Refining an antibody Fv against a Beggiatoa Sel1 repeat protein

The starting design is an antibody Fv that sits across several helices and a connecting loop of its target, a Sel1 repeat family protein from Beggiatoa. All structures and binding outcomes here are computed, and none has been measured.

Target: MMNLEKTDFSKTYWQAEQGNAEAQYQLGLMYSEGEATQQNFDRALFWLSKAARQGHPKAHYSLVLLRQIQRTQKRALQ

Starting design: VH: QVHLQQSGAELMKPGASVKISCKATGYTFTDYLMEWVKQRPGHGLEWLGEIGFGEGYTHYNEKFKGKATFTTDTSSNTAYMQLSSLTSEDSAVYYCSRWEDGYKTNYWGQGTSVTVSS VL: DIVMTQATPSIPVTPGESVSISCRSNKSLLNSNGINQLYWFLQRPGQSPRLLIFRTSTRGSGVPDRFSGSGSGTAFTLRISRVEAADVGIYFCLQLYSNHFTFGAGTKLELK

Backbone model:
């Protein structure tokens, strides 16, 4: 079970900075969805890219989706 | 065709600052991180850090914090690296590099030689 | 801090020979996803580095099959069969296991 409380965000962030690929993936998802933190697609791209670099099994797919969502949102604001 | 074109060689005096550019073409600039790498003869390659979309999304090698500053200009698809308070230790070839997201292709600029006169 | 060591700074070769280049780390590069985060690059004289081997053993795009990588944990090897004159240059290993990239000092391959 994923614990997304405020304390768990800080723990995930620390683990991601230490290079933990699962934590980098989860942190990227938190930023992309605005879960336990304010939504930030640029930070999501940053952390998902690090996880994908490490071969995280889901990170590359999540990057592709996030890029598509970001392009769609930019188009809608025009 | 992904291409990274770096600015030309720089001859600098100690204590000055220099700003190196890396213009990206052939891909969506804001989708990828940009890496910066230093190469001195006899010291091999050193990673300086990386920058993502916007100037607030950087990760520096702690050894180079305060020495190197990364920025981008997304309107021109250009990444920049500034080196401050130059010394002879900063004389090197500097590369920008875009690494594929966990896959087997990467791209490098041609390198920018910085020479700091003593 | 992960330290990457290439104990041999230079290897003289004759075209047609096979050669092995070693790289060691002070910590295991095997991550939680079962991937050894070790990469090999070639820098020919006057050129930028080029990726040869991705994640220990996978050849980068356009890299001939006479280049191969092997190893696990803390010890890694790049093998080059039937060396050609175009293979001269400096070979670097790189670890991407940590959030802080480190390169080996390089092994220069040069013609006898």

Numbering runs sequentially along each chain and follows no antibody scheme. Binder residues always carry VH or VL, and all others belong to the target.

Target R53 lies in the middle of the site, forming salt bridges with VH E35 and VH E50 and resting against VL L96 and VL F101. VH L33 lies against the helix bearing F46 and S49, while VH D31 and VH D101 pair with R71 and R67, respectively. VL N31, VL Q37 and VL R55 hydrogen-bond to the target backbone from A52 to Q54. Each new design is built on the best so far, called the template, and compared with it.

1. VL Q37R, in CDR-L1, is predicted to destabilize the complex greatly. The glutamine rests against Q54 and hydrogen-bonds to its backbone. With arginine, no reliable pose emerges, so the new contacts are unknown. An added positive charge may be unwelcome so near target R53 and VL R55. The starting design remains the template.

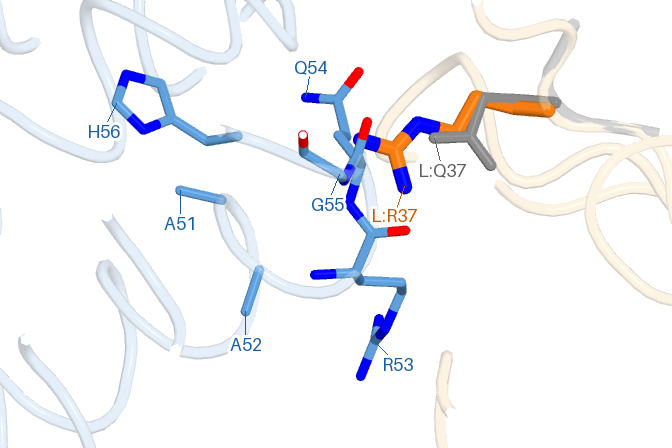
VL Q37R is laid onto the template's pose near target R53, Q54 and G55, with the old side chain gray, the new one orange and target residues blue. These views use one predicted model apiece and draw its polar contacts as dashes; the text goes by what most predictions agree on, which may be fewer bonds.

2. VH D31G, in CDR-H1, is predicted to stabilize the complex. Glycine keeps the backbone hydrogen bond to R67 but gives up the aspartate's packing there and its salt bridge with R71. Elsewhere, hydrogen bonds form from VH Y57 to Y31 and from VL N33 to Q54, while those from VL Q37 to Q54 and from VL N99 to K50 disappear. The local contacts do not explain the gain. This design becomes the template.

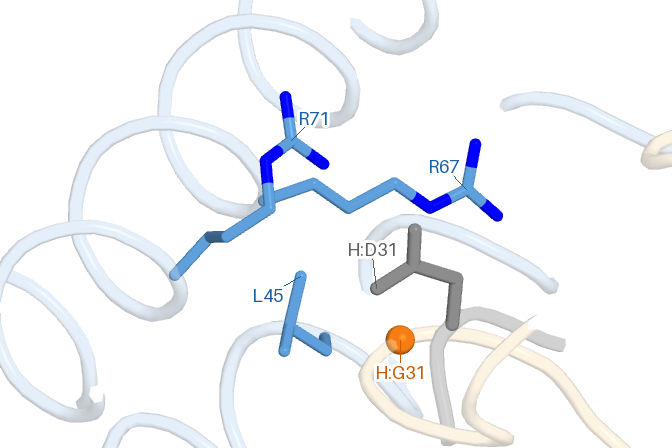
VH D31G is shown beside target L45, R67 and R71.

3. Together, VH G102V and VL N33Y are predicted to stabilize the complex. In CDR-H3, a glycine that only grazes R53 becomes a valine lying against H60. In CDR-L1, tyrosine trades the asparagine's hydrogen bond to the Q54 backbone for a broad contact with A21, G55, H56 and P57. Both swaps plausibly bury more surface, though their contributions cannot be separated. Both are carried forward.

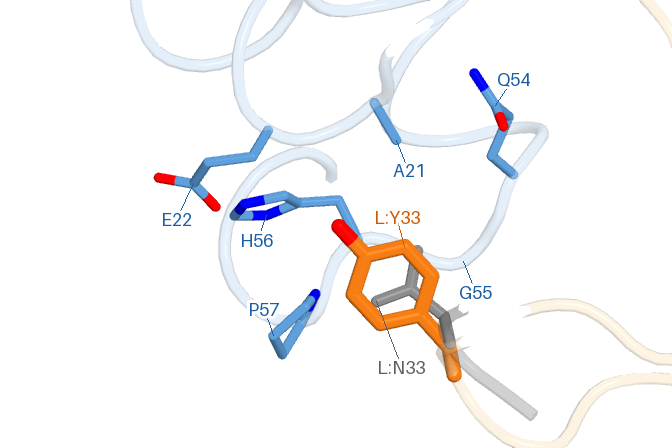
VL N33Y is shown with target A21, G55, H56 and P57.

4. Pairing VH L33P with VL Y33F is predicted to destabilize the complex. Proline keeps the leucine's contact with F46 but loses S49, and nearby VH G31 loses its hydrogen bond to R67. The phenylalanine covers the same residues as the tyrosine, plus Q54. A proline-induced distortion of CDR-H1 is therefore a reasonable suspect, but the missing hydroxyl may also matter. Neither swap is kept.

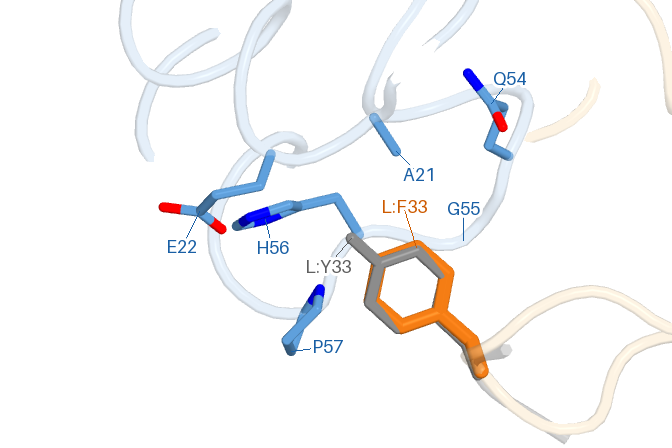
VL Y33F is shown with target A21 and the stretch from Q54 to P57.

5. The swaps VH L33F, VH E55I and VH Y103E are jointly predicted to stabilize the complex. The pose shifts, and the new phenylalanine reaches K50 and R53 as well as F46 and S49. Isoleucine removes a negative charge beside D42 and lies across D42, R43 and F46. The new glutamate, replacing a tyrosine with no lasting contact, forms salt bridges with R67 and R71. VH F53 also gains L45 and F46. Better hydrophobic fit and charge matching may both contribute, and all three swaps enter the template.

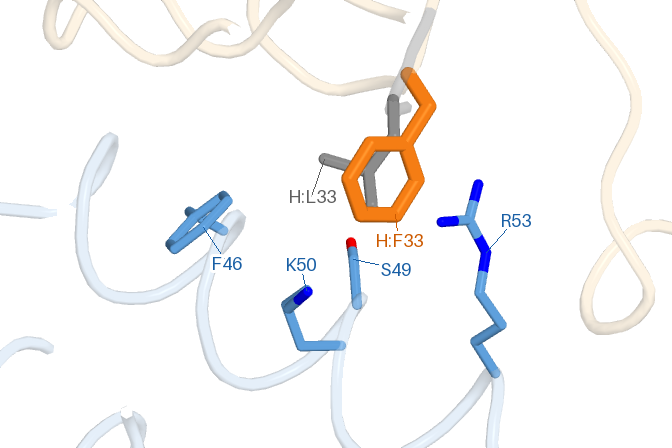
VH L33F is shown with target F46, S49, K50 and R53.

6. With VH F33L, VH E103R and VL N31Q, the complex is predicted to be severely destabilized. No dependable pose is found, so any explanation rests on the old contacts. Leucine removes the ring spanning F46 to R53, arginine puts a positive charge where glutamate pairs with R67 and R71, and glutamine lengthens a side chain that bonds to the Q54 backbone. Repulsion is a plausible cause, but no swap is isolated. The template stands.

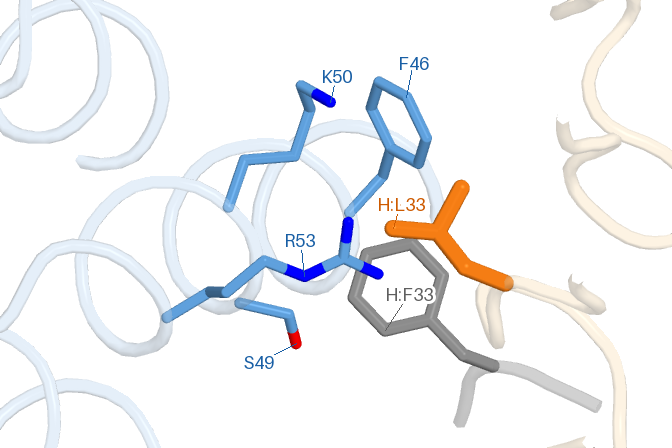
VH F33L is shown beside target F46, S49, K50 and R53.

7. VL Q37F is predicted to leave stability about the same. The glutamine's hydrogen bond, which in this template goes to the R53 backbone, gives way to ring contact with Q54. Since a bulky neutral residue is tolerated, the result of design 1 may reflect charge more than size, although the templates differ. The glutamine stays.

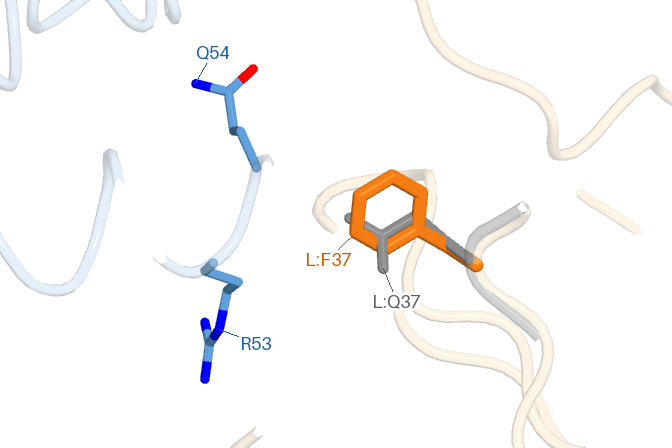
VL Q37F is shown next to target R53 and Q54.

8. Combining VH T28E and VH I55E is predicted to destabilize the complex. VH E28 forms a salt bridge with K74, which the threonine hardly reaches. VH E55, however, holds none of the isoleucine's contacts with D42, R43 and F46. Lost packing and an acid near D42 probably outweigh a salt bridge at the rim, where water competes for the charges. Both swaps are dropped.

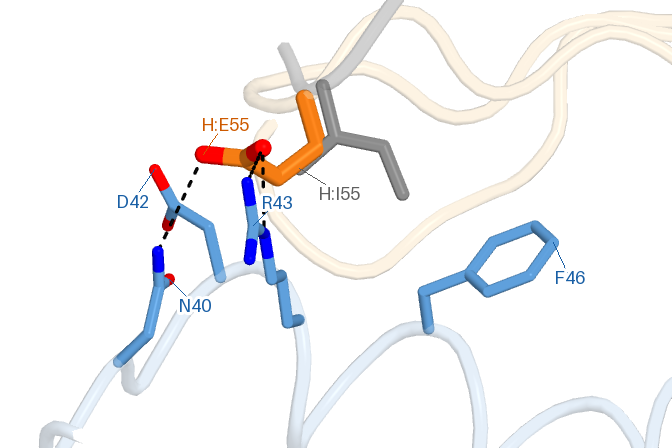
VH I55E is shown with target D42, R43 and F46.

9. In CDR-H2, VH Y57L is predicted to destabilize the complex. The tyrosine leans on F46, whereas leucine meets W47 instead, and VH F53 comes away from L45, F46 and S49. A regained salt bridge between VH E50 and K50 apparently cannot compensate. The tyrosine may help seat the whole loop on the helix, and it is retained.

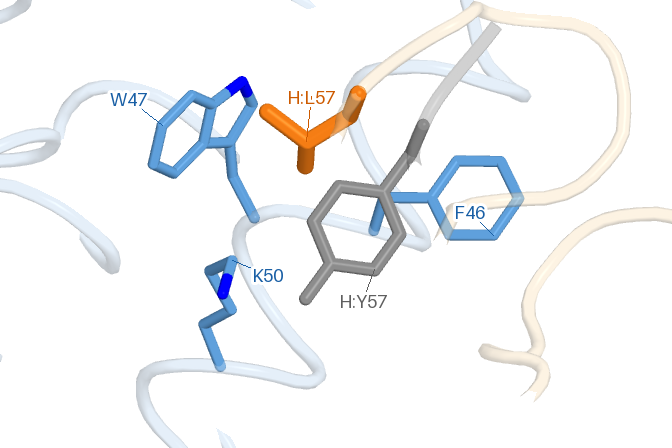
VH Y57L is shown with target F46, W47 and K50.

10. A design carrying VH G52F, VH K104G and VL F101Y is predicted to form a complex about as stable as the template's. Where glycine has no regular contact, VH F52 covers L45, F46 and S49, but VH F53 loses that very patch. One ring seems simply to replace another. VH position 104 stays out of steady contact, and VL Y101 exchanges packing against R53 for a hydrogen bond to it. The template is unchanged.

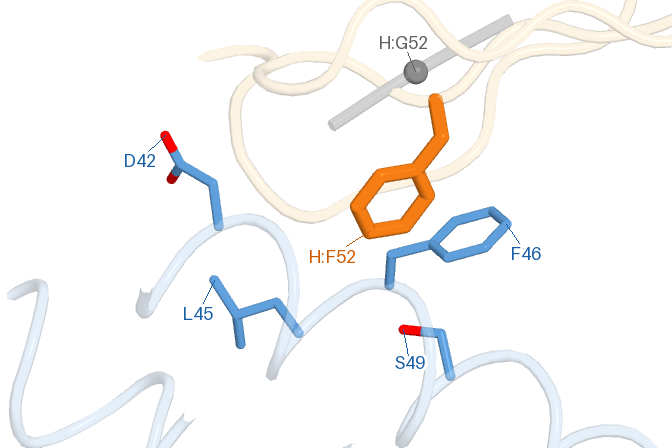
VH G52F is shown with target D42, L45, F46 and S49.

11. VH F53K is predicted to destabilize the complex. The phenylalanine covers L45, F46 and S49, while lysine finds no lasting partner. Hydrogen bonds from VH G31 to R67 and from VH Y32 to R71 also vanish. A flexible, charged side chain is probably a poor cover for this largely nonpolar patch, and here no other ring takes over. The phenylalanine stays.

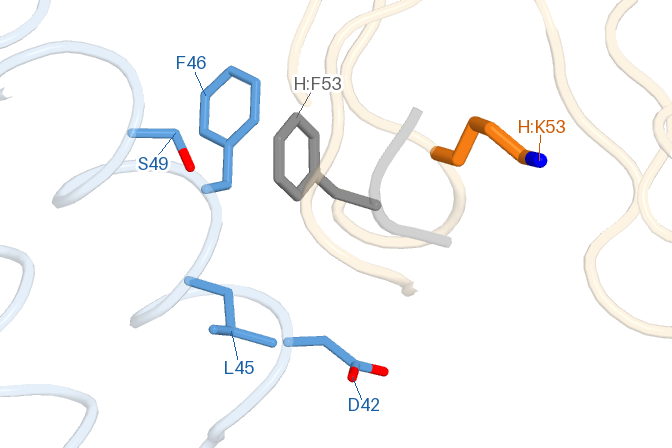
VH F53K is shown beside target D42, L45, F46 and S49.

12. After VH T28N, the complex is predicted to be destabilized. Both side chains only brush K74, so direct contact does not explain the result. The effect may pass through CDR-H1: VH G31 and VH Y32 lose their hydrogen bonds to R67 and R71, although VH Y27 picks up R71. VH R98 also comes close to the like-charged R67. The template keeps its threonine.

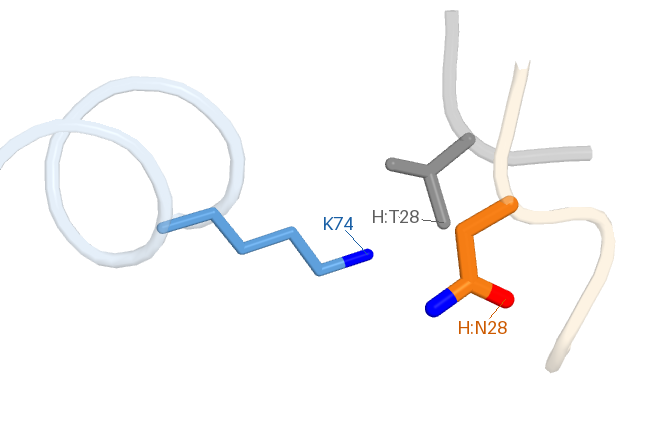
VH T28N is shown near target K74.

13. VH I55V, which removes a single carbon, is predicted to destabilize the complex. Valine still touches D42, R43 and F46, but VH F53 loses L45 and F46, and VH G31 loses its bond to R67. Isoleucine's exact shape may thus support the fit of its neighbors, a reminder that touching the same residues need not mean fitting equally well. The swap is discarded.

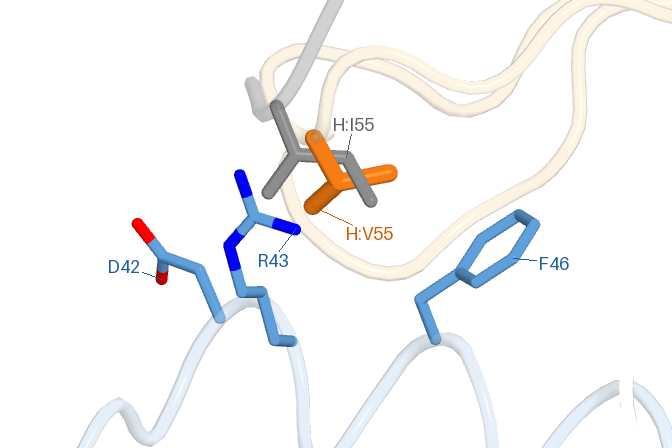
VH I55V is shown with target D42, R43 and F46.

14. The reversion VH G31D is predicted to make little difference to stability. Aspartate keeps the backbone hydrogen bond to R67 and adds packing against L45 and R67. It also sits near the acidic D42, and VH E103 loses its salt bridge with R71, so gains and losses may cancel. Glycine's advantage in design 2 seems to depend on its surroundings. It remains in the template.

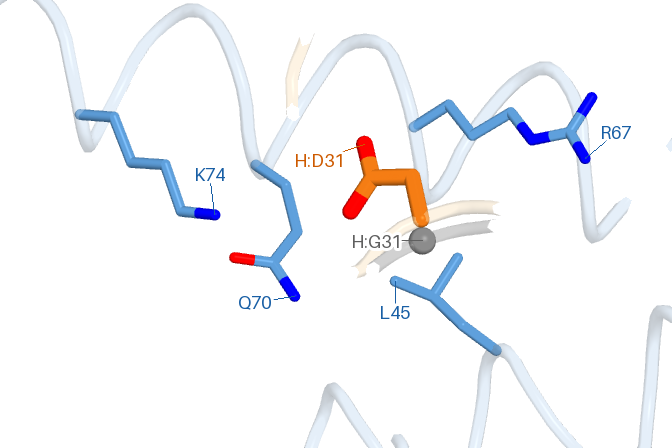
VH G31D is shown with target L45, R67, Q70 and K74.

15. VH Y32F and VH I55W together are predicted to destabilize the complex greatly. The tyrosine lies against R67 and hydrogen-bonds to R71, but phenylalanine, lacking the hydroxyl, holds neither. Tryptophan keeps R43 and F46 while exchanging D42 for W47, and VH F53 loses L45 and F46. The missing hydrogen bond, the added bulk or both could be responsible. Neither swap is adopted.

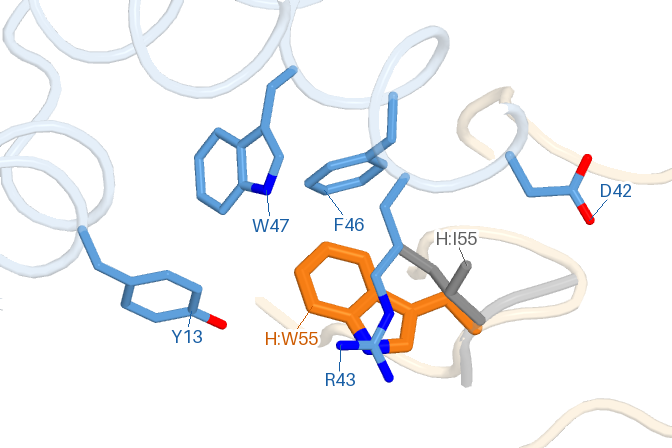
VH I55W is shown with target D42, R43, F46 and W47.

16. The swap VH Y57K is predicted to destabilize the complex. Lysine preserves the contact with F46, adds W47 and forms a salt bridge with E17. Yet VH F53 again leaves L45, F46 and S49, as in design 9. Two quite different replacements thus suggest that the tyrosine helps position CDR-H2, and the template retains it.

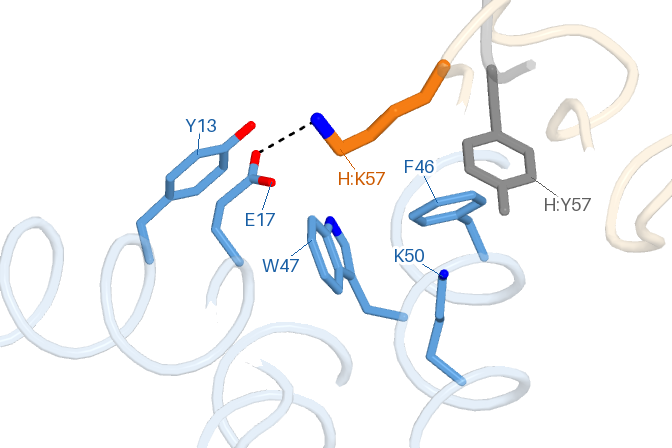
VH Y57K is shown with target E17, F46, W47 and K50.

17. Taken together, VH G52F, VH W99N and VL Q37F are predicted to leave stability essentially unchanged. VH F52 once more takes L45, F46 and S49 from VH F53. VL F37 again trades the hydrogen bond to the R53 backbone for contact with Q54, and neither residue at VH position 99 steadily touches the target. These look like even exchanges, and none is carried forward.

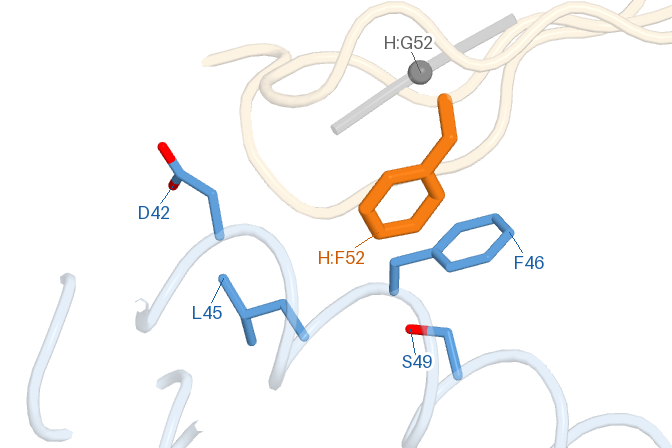
VH G52F is shown beside target D42, L45, F46 and S49.

The best design overall is design 5, which carries VH D31G, VH L33F, VH E55I, VH G102V, VH Y103E and VL N33Y. Its interface is modelled with confidence, and its complex is predicted to be far more stable than the starting one.

Final design: VH: QVHLQQSGAELMKPGASVKISCKATGYTFTGYFMEWVKQRPGHGLEWLGEIGFGIGYTHYNEKFKGKATFTTDTSSNTAYMQLSSLTSEDSAVYYCSRWEDVEKTNYWGQGTSVTVSS VL: DIVMTQATPSIPVTPGESVSISCRSNKSLLNSYGINQLYWFLQRPGQSPRLLIFRTSTRGSGVPDRFSGSGSGTAFTLRISRVEAADVGIYFCLQLYSNHFTFGAGTKLELK

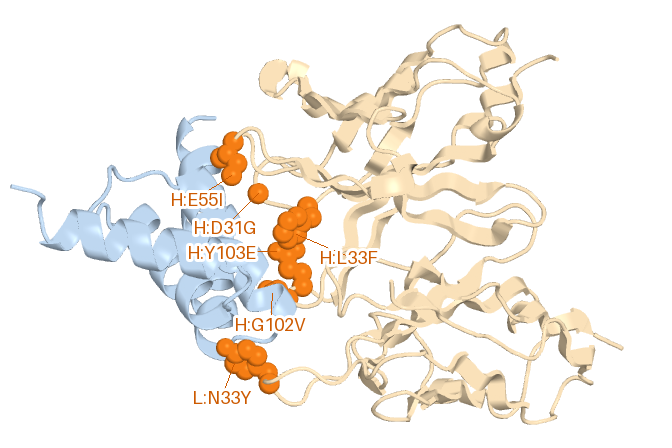
The whole final complex is shown with the target pale blue, the binder pale orange and the side chains that differ from the start as orange spheres.

The predictions favor, first, a closely fitted hydrophobic cover for the target helix around L45, F46 and S49. VH F33, VH F53, VH I55 and VH Y57 supply it, and single swaps support the last three. A ring at VH position 52 can apparently stand in for the contacts of VH F53, without evident gain.

They also favor acids facing the target's arginines: VH E35 and VH E50 at R53, VH E100 at R67, and VH E103 at R67 and R71, backed by hydrogen bonds from VH Y32 and the VH G31 backbone. Toward the other end of the site, the favored design lays aromatic VL Y33 over G55 to P57 and nonpolar VH V102 against H60 and L63, while VL N31 and VL R55 bond to the target backbone. These roles are inferred from contacts and grouped swaps, so they are less certain individually.

The predictions argue against positive charge at VL position 37 and VH positions 53 and 57, and probably at VH position 103. They also disfavor valine at VH position 55, leucine at VH position 57 and asparagine at VH position 28. Grouped swaps cast doubt on proline at VH position 33, glutamate or tryptophan at VH position 55, and removal of the VH Y32 hydroxyl. In these models, a new salt bridge at the rim does not repay lost packing around F46.